The target is a lysozyme inhibitor LprI-like N-terminal domain-containing protein from Atopomonas, possibly just one domain of it.

Target sequence: MRYLFPVLSLVVSTSVHAGALNDCYDRVDTRPAVSQCLSQRLDTAQQEHTALASAALNEARSLDGVTDGRHRAVQRFQQAESAFNQYRQDFCSYTQALLASGNGAEQAALACLIDLTEAHTQRLRNR

Starting nanobody (VHH), numbered sequentially like the target: DVQLQASGGGSVQAGGSLRLSCVASQNISSFDVIGWYRQVPGSQRERVALIVLNSPDYAGSVEGRFTISRDNAKNSIYLQMNNLKPEDSAVYYCRARNFDSYWGQGTQVTVSS

Folding the sequences together gives this model.
Amino acid sequence: MRYLFPVLSLVVSTSVHAGALNDCYDRVDTRPAVSQCLSQRLDTAQQEHTALASAALNEARSLDGVTDGRHRAVQRFQQAESAFNQYRQDFCSYTQALLASGNGAEQAALACLIDLTEAHTQRLRNR
Amino acid sequence: DVQLQASGGGSVQAGGSLRLSCVASQNISSFDVIGWYRQVPGSQRERVALIVLNSPDYAGSVEGRFTISRDNAKNSIYLQMNNLKPEDSAVYYCRARNFDSYWGQGTQVTVSS
């Protein structure tokens, strides 16, 4: 049971099956339309992240209030958000560099930003 | 707290050129996506030209006519608009984004027949 759970989680991960690039290519037929689809989805992913991050920050503030800040929940959340943002930018820049002379480098970068942001938001949702 | 100041709009006859500028209050290399949107009254803002990390991305209606560029030393983003058409008339907004999104105030572009 324990060994099956980690394998099933990795295989069934929505980030592997629901990649933004594939989703947009399934919905529209031209390169400019795919780029528009990706740009709109990044906007949506950012809005969802902002909502969940605001909720998480408010919970951290409440905890620090009742604990006199002894656990520094607000500071630790903000540090985690900052670190994730830097990781996201660096990893997606690396992914884009792998396609530097290939078509669709900007689309791959948009998709990478979306996929990492949506996965991070899901982690915040499930906290 | 990122401020973006857009400029360079104006009136031009069809076939003319304009260059838009946007100056950011902090290092633009810290953003994932920077660029330009436009809006006509009664419509949603539409993507015009972006730099996604290190690659440009253009709307189909402007590809080949518009060129986006940046100057990291000046914290500035530029949009060179050539062969302007009446349908390019809009308020143009610069945007910079990472986890957060920041918009400049618009600059009006008017292209007359």

All structures and effects on binding described here are computed predictions, and none has been measured in an experiment.

## Step 1: V52S

Problem: In the binder's CDR2, V52 rests against the target's A109 and L110, and its backbone hydrogen-bonds to Q96. What does V52S do?

Solution: The variant scores below the starting design, which is kept. No reliable binding arrangement emerges, so new contacts cannot be read. Serine is smaller and polar, and probably covers this nonpolar patch less well.

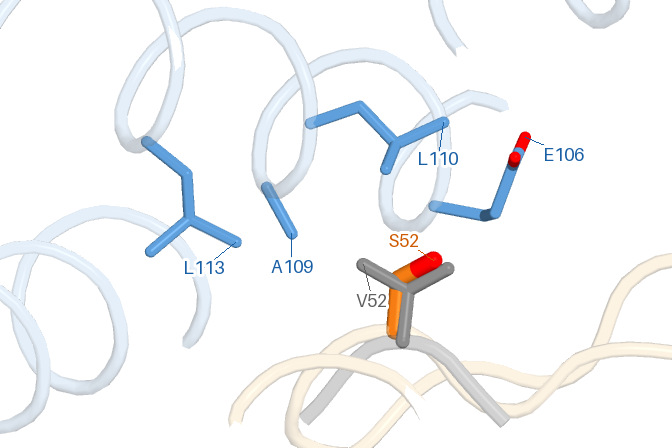
V52S near the target's E106, A109, L110 and L113, with the old side chain gray, the new one orange and target residues blue. Here and below, any dashes link polar atoms that lie close in one sampled model; the description keeps to bonds found in a majority of the models.

## Step 2: F31G

Problem: The binder's F31, in CDR1, meets the target's Q89 through a backbone hydrogen bond. How does F31G fare?

Solution: The modelled interface deteriorates sharply, and the edit is dropped. The binder's placement becomes uncertain. Glycine could make the same backbone bond, so that contact does not explain the loss; the loop may instead become too flexible or miss the ring's support.

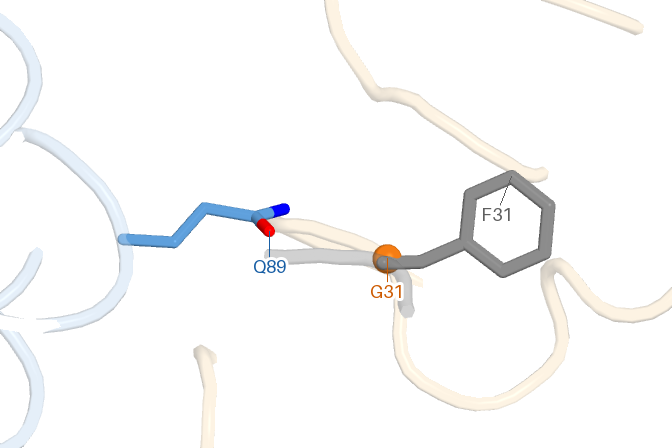
F31G beside the target's Q89.

## Step 3: R97F

Problem: R97, in the binder's CDR3, lies against the target's L42 and D43. It forms a salt bridge with D43 and hydrogen-bonds to Q46 and the L42 backbone. What follows from R97F?

Solution: Predicted affinity increases, and this becomes the best design so far. F97 gives up the polar bonds and settles against L42 and Q46. A rigid, nonpolar ring likely suits the leucine surface, while the binder's R95 can still pair with D43.

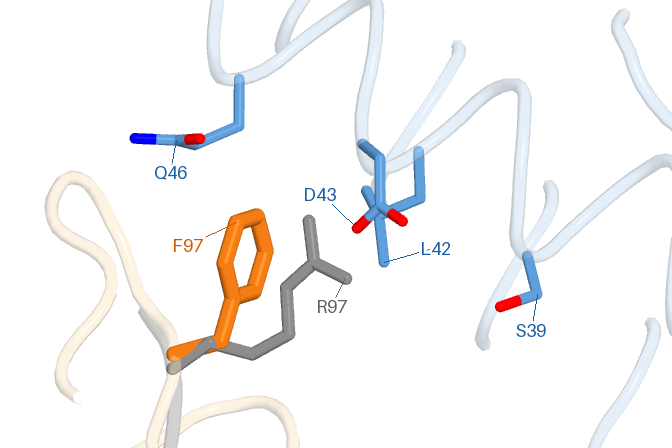
R97F among the target's S39, L42, D43 and Q46.

## Step 4: V33P

Problem: The binder's V33, in CDR1, only grazes the target's L42 and L113. What is the effect of V33P?

Solution: The variant is predicted to bind far worse than the best design so far and is discarded. It cannot be docked with confidence. Such light contacts hardly explain this, but proline restricts the backbone and removes its amide hydrogen, which may distort CDR1.

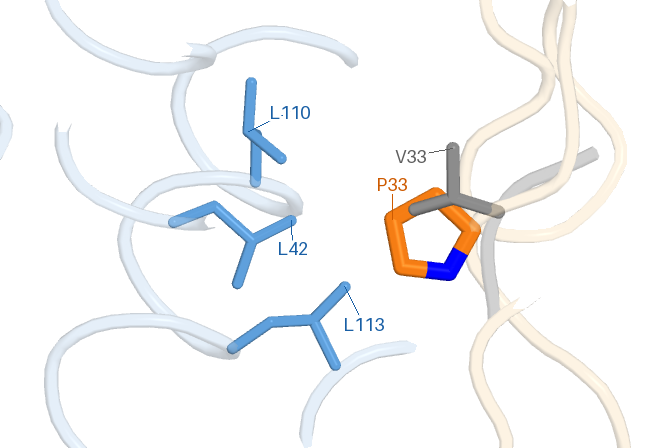
V33P near the target's L42, L110 and L113.

## Step 5: S55T

Problem: S55, in the binder's CDR2, hydrogen-bonds to the target's Q96 and sits against A105 and E106. How does S55T compare?

Solution: The edit is predicted to be harmful, so serine stays. T55 makes the same contacts, leaving the cause unclear. Threonine's extra methyl group may be awkward in a snug space.

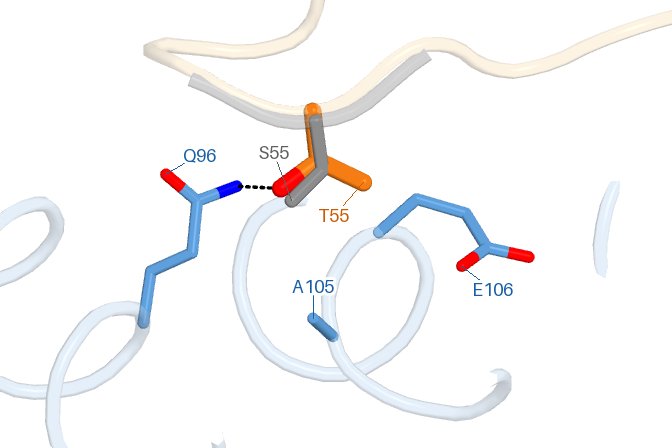
S55T with the target's Q96, A105 and E106.

## Step 6: F99L

Problem: The binder's F99, in CDR3, nestles among the target's H49, E81, F84, N85 and R88, with a backbone hydrogen bond to Q46. What happens with F99L?

Solution: The modelled interface improves greatly, and L99 joins F97 in the best design so far. Leucine no longer reaches E81, but keeps the other contacts and adds a backbone hydrogen bond to N85. The smaller hydrophobic side chain probably fits this pocket better, letting the backbone draw closer.

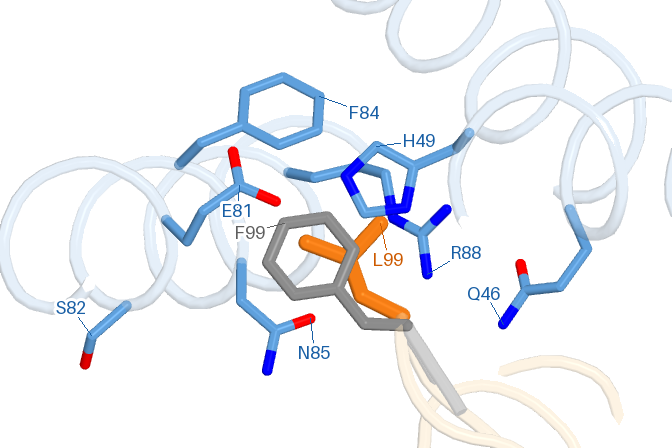
F99L amid the target's Q46, H49, E81, F84, N85 and R88.

## Step 7: V52N

Problem: The binder's V52 still contacts the target's A109 and L110, with its backbone bonded to Q96. What does V52N bring?

Solution: Predicted affinity decreases steeply, and valine is retained. N52 keeps only the L110 contact. The binder also loses hydrogen bonds from R47 to Q36 and from the N54 backbone to Q96, along with S55's contact with A105. New bonds from R95 to Q46 and from the L99 backbone to H49 do not compensate. Together with V52S, this suggests that a nonpolar side chain here seats CDR2.

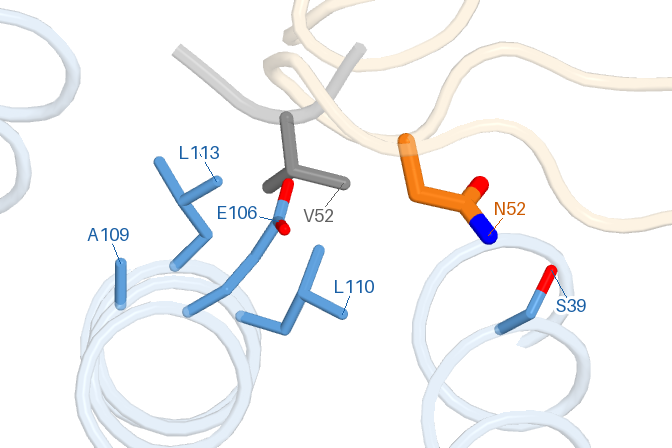
V52N near the target's E106, A109, L110 and L113.

## Step 8: V33F

Problem: The binder's V33 lies at the edge of contact with the target's L42 and L113. How does V33F perform?

Solution: It scores far below the best design so far and is set aside. The model finds no dependable placement. The ring may crowd its surroundings, and the proline result also suggests that this position supports the binder's local shape.

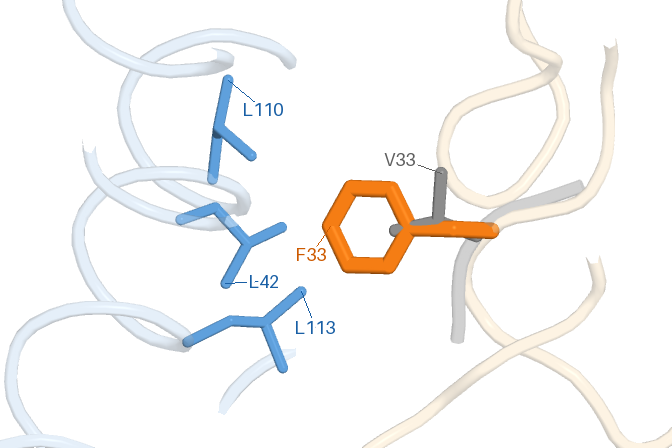
V33F near the target's L42, L110 and L113.

## Step 9: D100N

Problem: In the best design so far, D100 of CDR3 just brushes the target's Q46. What comes of D100N, which removes its charge?

Solution: The variant is predicted to bind worse, so aspartate remains. N100 touches Q46 just as lightly, but the binder's N98 loses contact with the target's N85. The effect may be indirect, through the shape of CDR3.

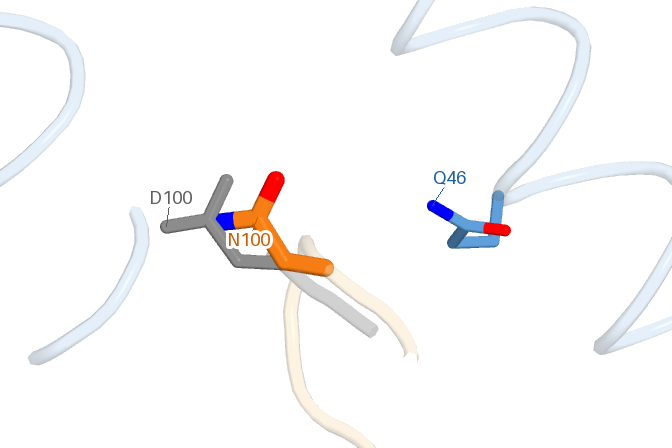
D100N beside the target's Q46.

## Step 10: L99D

Problem: The binder's L99 sits among the target's H49, F84, N85 and R88, and its backbone hydrogen-bonds to Q46 and N85. What does L99D do?

Solution: The modelled interface deteriorates severely, and the edit is rejected. The binder docks differently, with D99 forming a salt bridge and a backbone-to-backbone hydrogen bond with the target's R31. Burying a carboxylate beside F84 is probably too costly, even with R88 nearby.

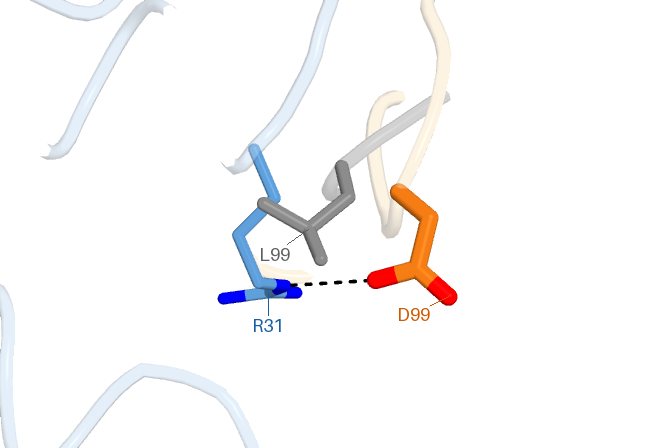
L99D and the target's R31, with the unedited binder superimposed on the variant's pose.

## Step 11: S29R

Problem: S29, in the binder's CDR1, hydrogen-bonds through its backbone to the target's Q89. What is the result of S29R?

Solution: The edit is predicted to be harmless but brings no clear gain, and is not carried forward. R29 keeps the backbone bond and adds no contact. Its side chain probably points into solvent.

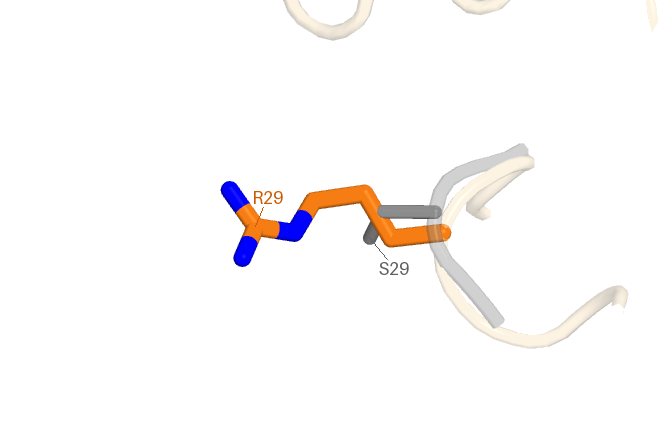
S29R, with no target residue near enough to be drawn.

## Step 12: L99W

Problem: The binder's L99 occupies the pocket lined by the target's H49, F84, N85 and R88, with backbone bonds to Q46 and N85. How does L99W fare?

Solution: Predicted affinity decreases greatly, so leucine stays. W99 still touches H49, F84 and N85, but loses R88, and its backbone bonds to T50 in place of Q46 and N85. Elsewhere, the binder's N98 leaves N85, the backbone bond to Q89 passes from S29 to S30, and N54 gains a hydrogen bond to Q96. Tryptophan seems too bulky, consistent with leucine outscoring phenylalanine.

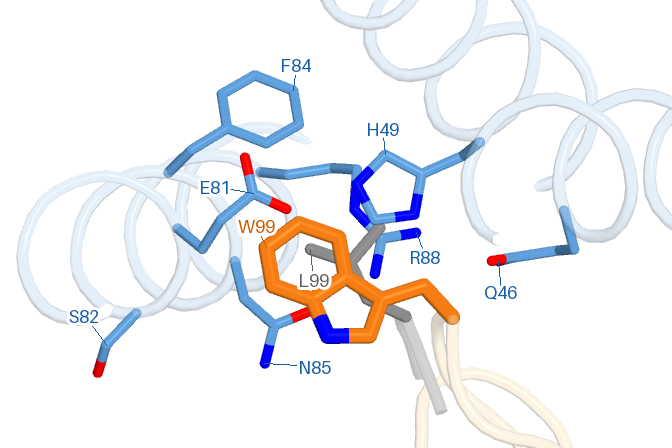
L99W amid the target's Q46, H49, E81, F84, N85 and R88.

## Step 13: S101T

Problem: The binder's S101, in CDR3, makes only glancing contact with the target's Q46. What follows from S101T?

Solution: The variant scores above the best design so far and replaces it, carrying T101 forward with F97 and L99. Contact with Q46 remains marginal and does not explain the gain. Threonine's branched side chain might steady the loop.

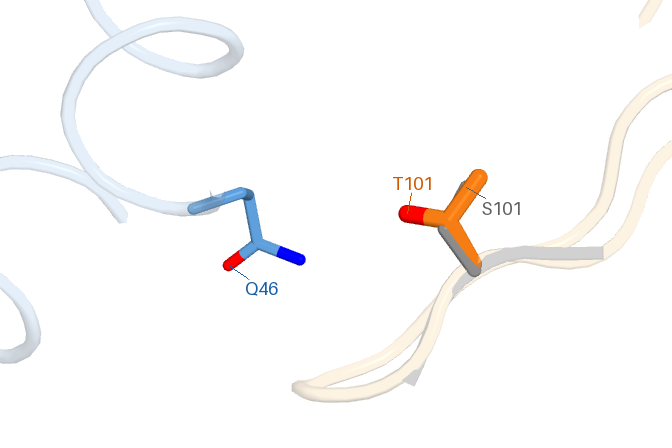
S101T beside the target's Q46.

## Step 14: F97T

Problem: The binder's F97 lies against the target's L42 and Q46. What is the effect of F97T?

Solution: The variant is predicted to bind worse, and phenylalanine is kept. T97 loses L42 and scarcely reaches Q46, while the binder's N98 loses its backbone bond to Q46 and its contact with N85. Since phenylalanine outscores both arginine and threonine, this site appears to favor a large nonpolar surface.

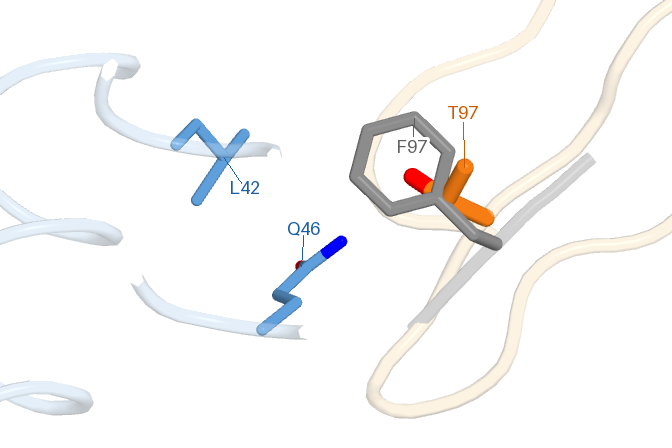
F97T with the target's L42 and Q46.

## Step 15: D32L

Problem: D32, in the binder's CDR1, forms a salt bridge with the target's R88, hydrogen-bonds to Q89, and touches Q89 and L113. What happens with D32L?

Solution: The edit is predicted to be very harmful and is dropped. L32 rests against R88, Q89 and L113 without any polar bond. The binder's L99 gains contact with E81 but loses H49, L53 leaves A109, and N98 leaves N85. Nonpolar contact apparently cannot replace the carboxylate's bonds.

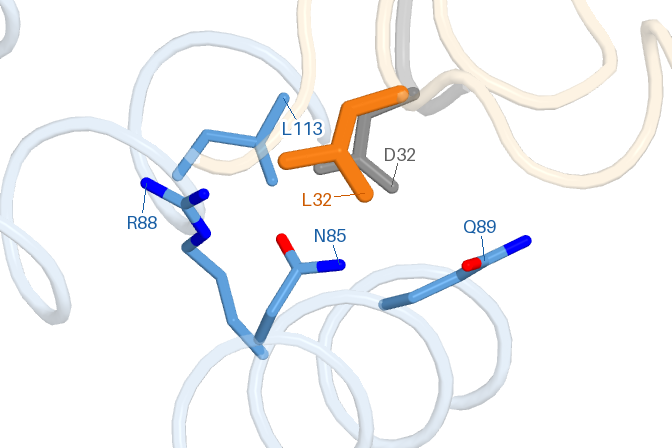
D32L among the target's N85, R88, Q89 and L113.

## Step 16: D32N

Problem: The binder's D32 pairs with the target's R88, hydrogen-bonds to Q89 and lies against L113. How does D32N, similar in shape but neutral, compare?

Solution: It scores far below the best design so far, so aspartate stays. N32 hydrogen-bonds to R88 and Q89 and still touches L113, but the salt bridge is gone, as is the bond from the binder's L99 backbone to N85. With D32L, this points to the negative charge itself as the important feature.

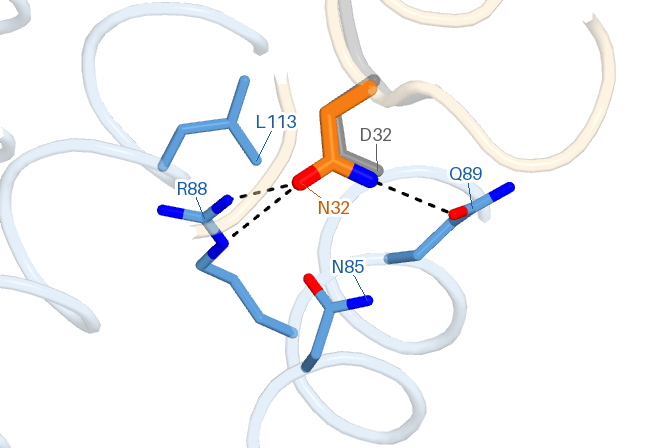
D32N among the target's N85, R88, Q89 and L113.

## Step 17: L99D

Problem: With T101 now present, the binder's L99 contacts the target's H49, F84, N85 and R88, and its backbone bonds to N85. What does L99D do in this setting?

Solution: Predicted affinity again decreases sharply, and the edit is discarded. This time no trustworthy pose is found. Both results suggest that the pocket disfavors a buried negative charge.

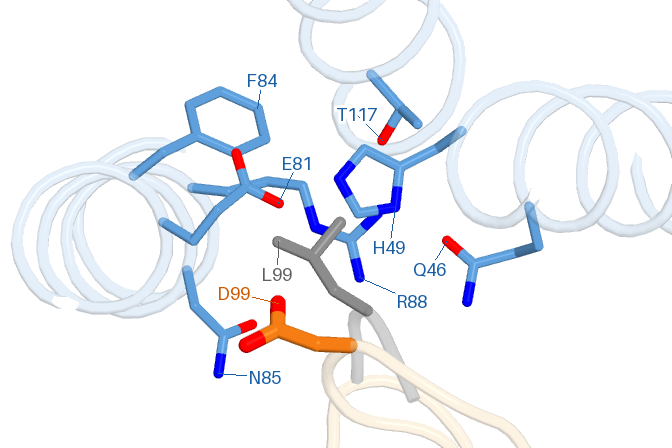
L99D near the target's H49, F84, N85 and R88, with the variant superimposed on the earlier design's pose.

## What the target wants

The best design overall is R97F+F99L+S101T. It is predicted to bind far better than the starting nanobody, with a confidently modelled interface.

Its sequence: DVQLQASGGGSVQAGGSLRLSCVASQNISSFDVIGWYRQVPGSQRERVALIVLNSPDYAGSVEGRFTISRDNAKNSIYLQMNNLKPEDSAVYYCRAFNLDTYWGQGTQVTVSS

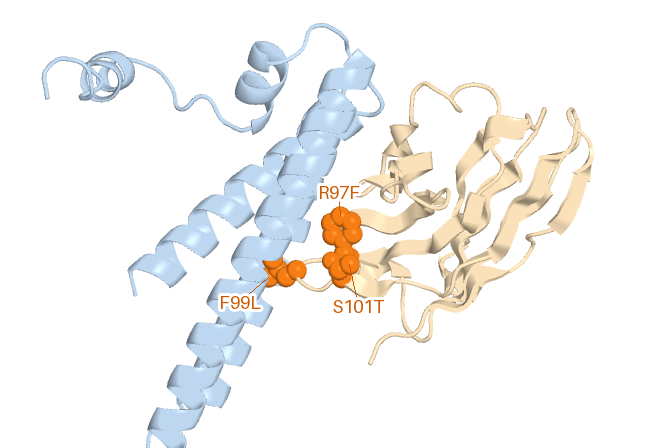
The whole final complex, with the target pale blue, the binder pale orange and the side chains that differ from the start as orange spheres.

In the binder's CDR3, the predictions favor a medium-sized hydrophobic side chain at position 99, where leucine fills the pocket of the target's H49, F84, N85 and R88. Aromatic rings do less well there, and aspartate should be avoided. Position 97 prefers phenylalanine against L42 and Q46, even at the cost of a salt bridge. D100 and T101 are favored despite little direct contact, perhaps because they shape the loop.

In CDR1, the predictions favor a negative charge at position 32, facing the target's R88; neither leucine nor asparagine substitutes. Glycine at 31 and proline or phenylalanine at 33 are strongly disfavored, whereas position 29 tolerates arginine.

In CDR2, they favor nonpolar V52 against the target's A109 and L110 over polar replacements, and serine over threonine at 55, beside Q96. The binder's R47, L53, N54, D57, R95 and N98 also contact the target, but no step edits them, so their preferences remain unknown.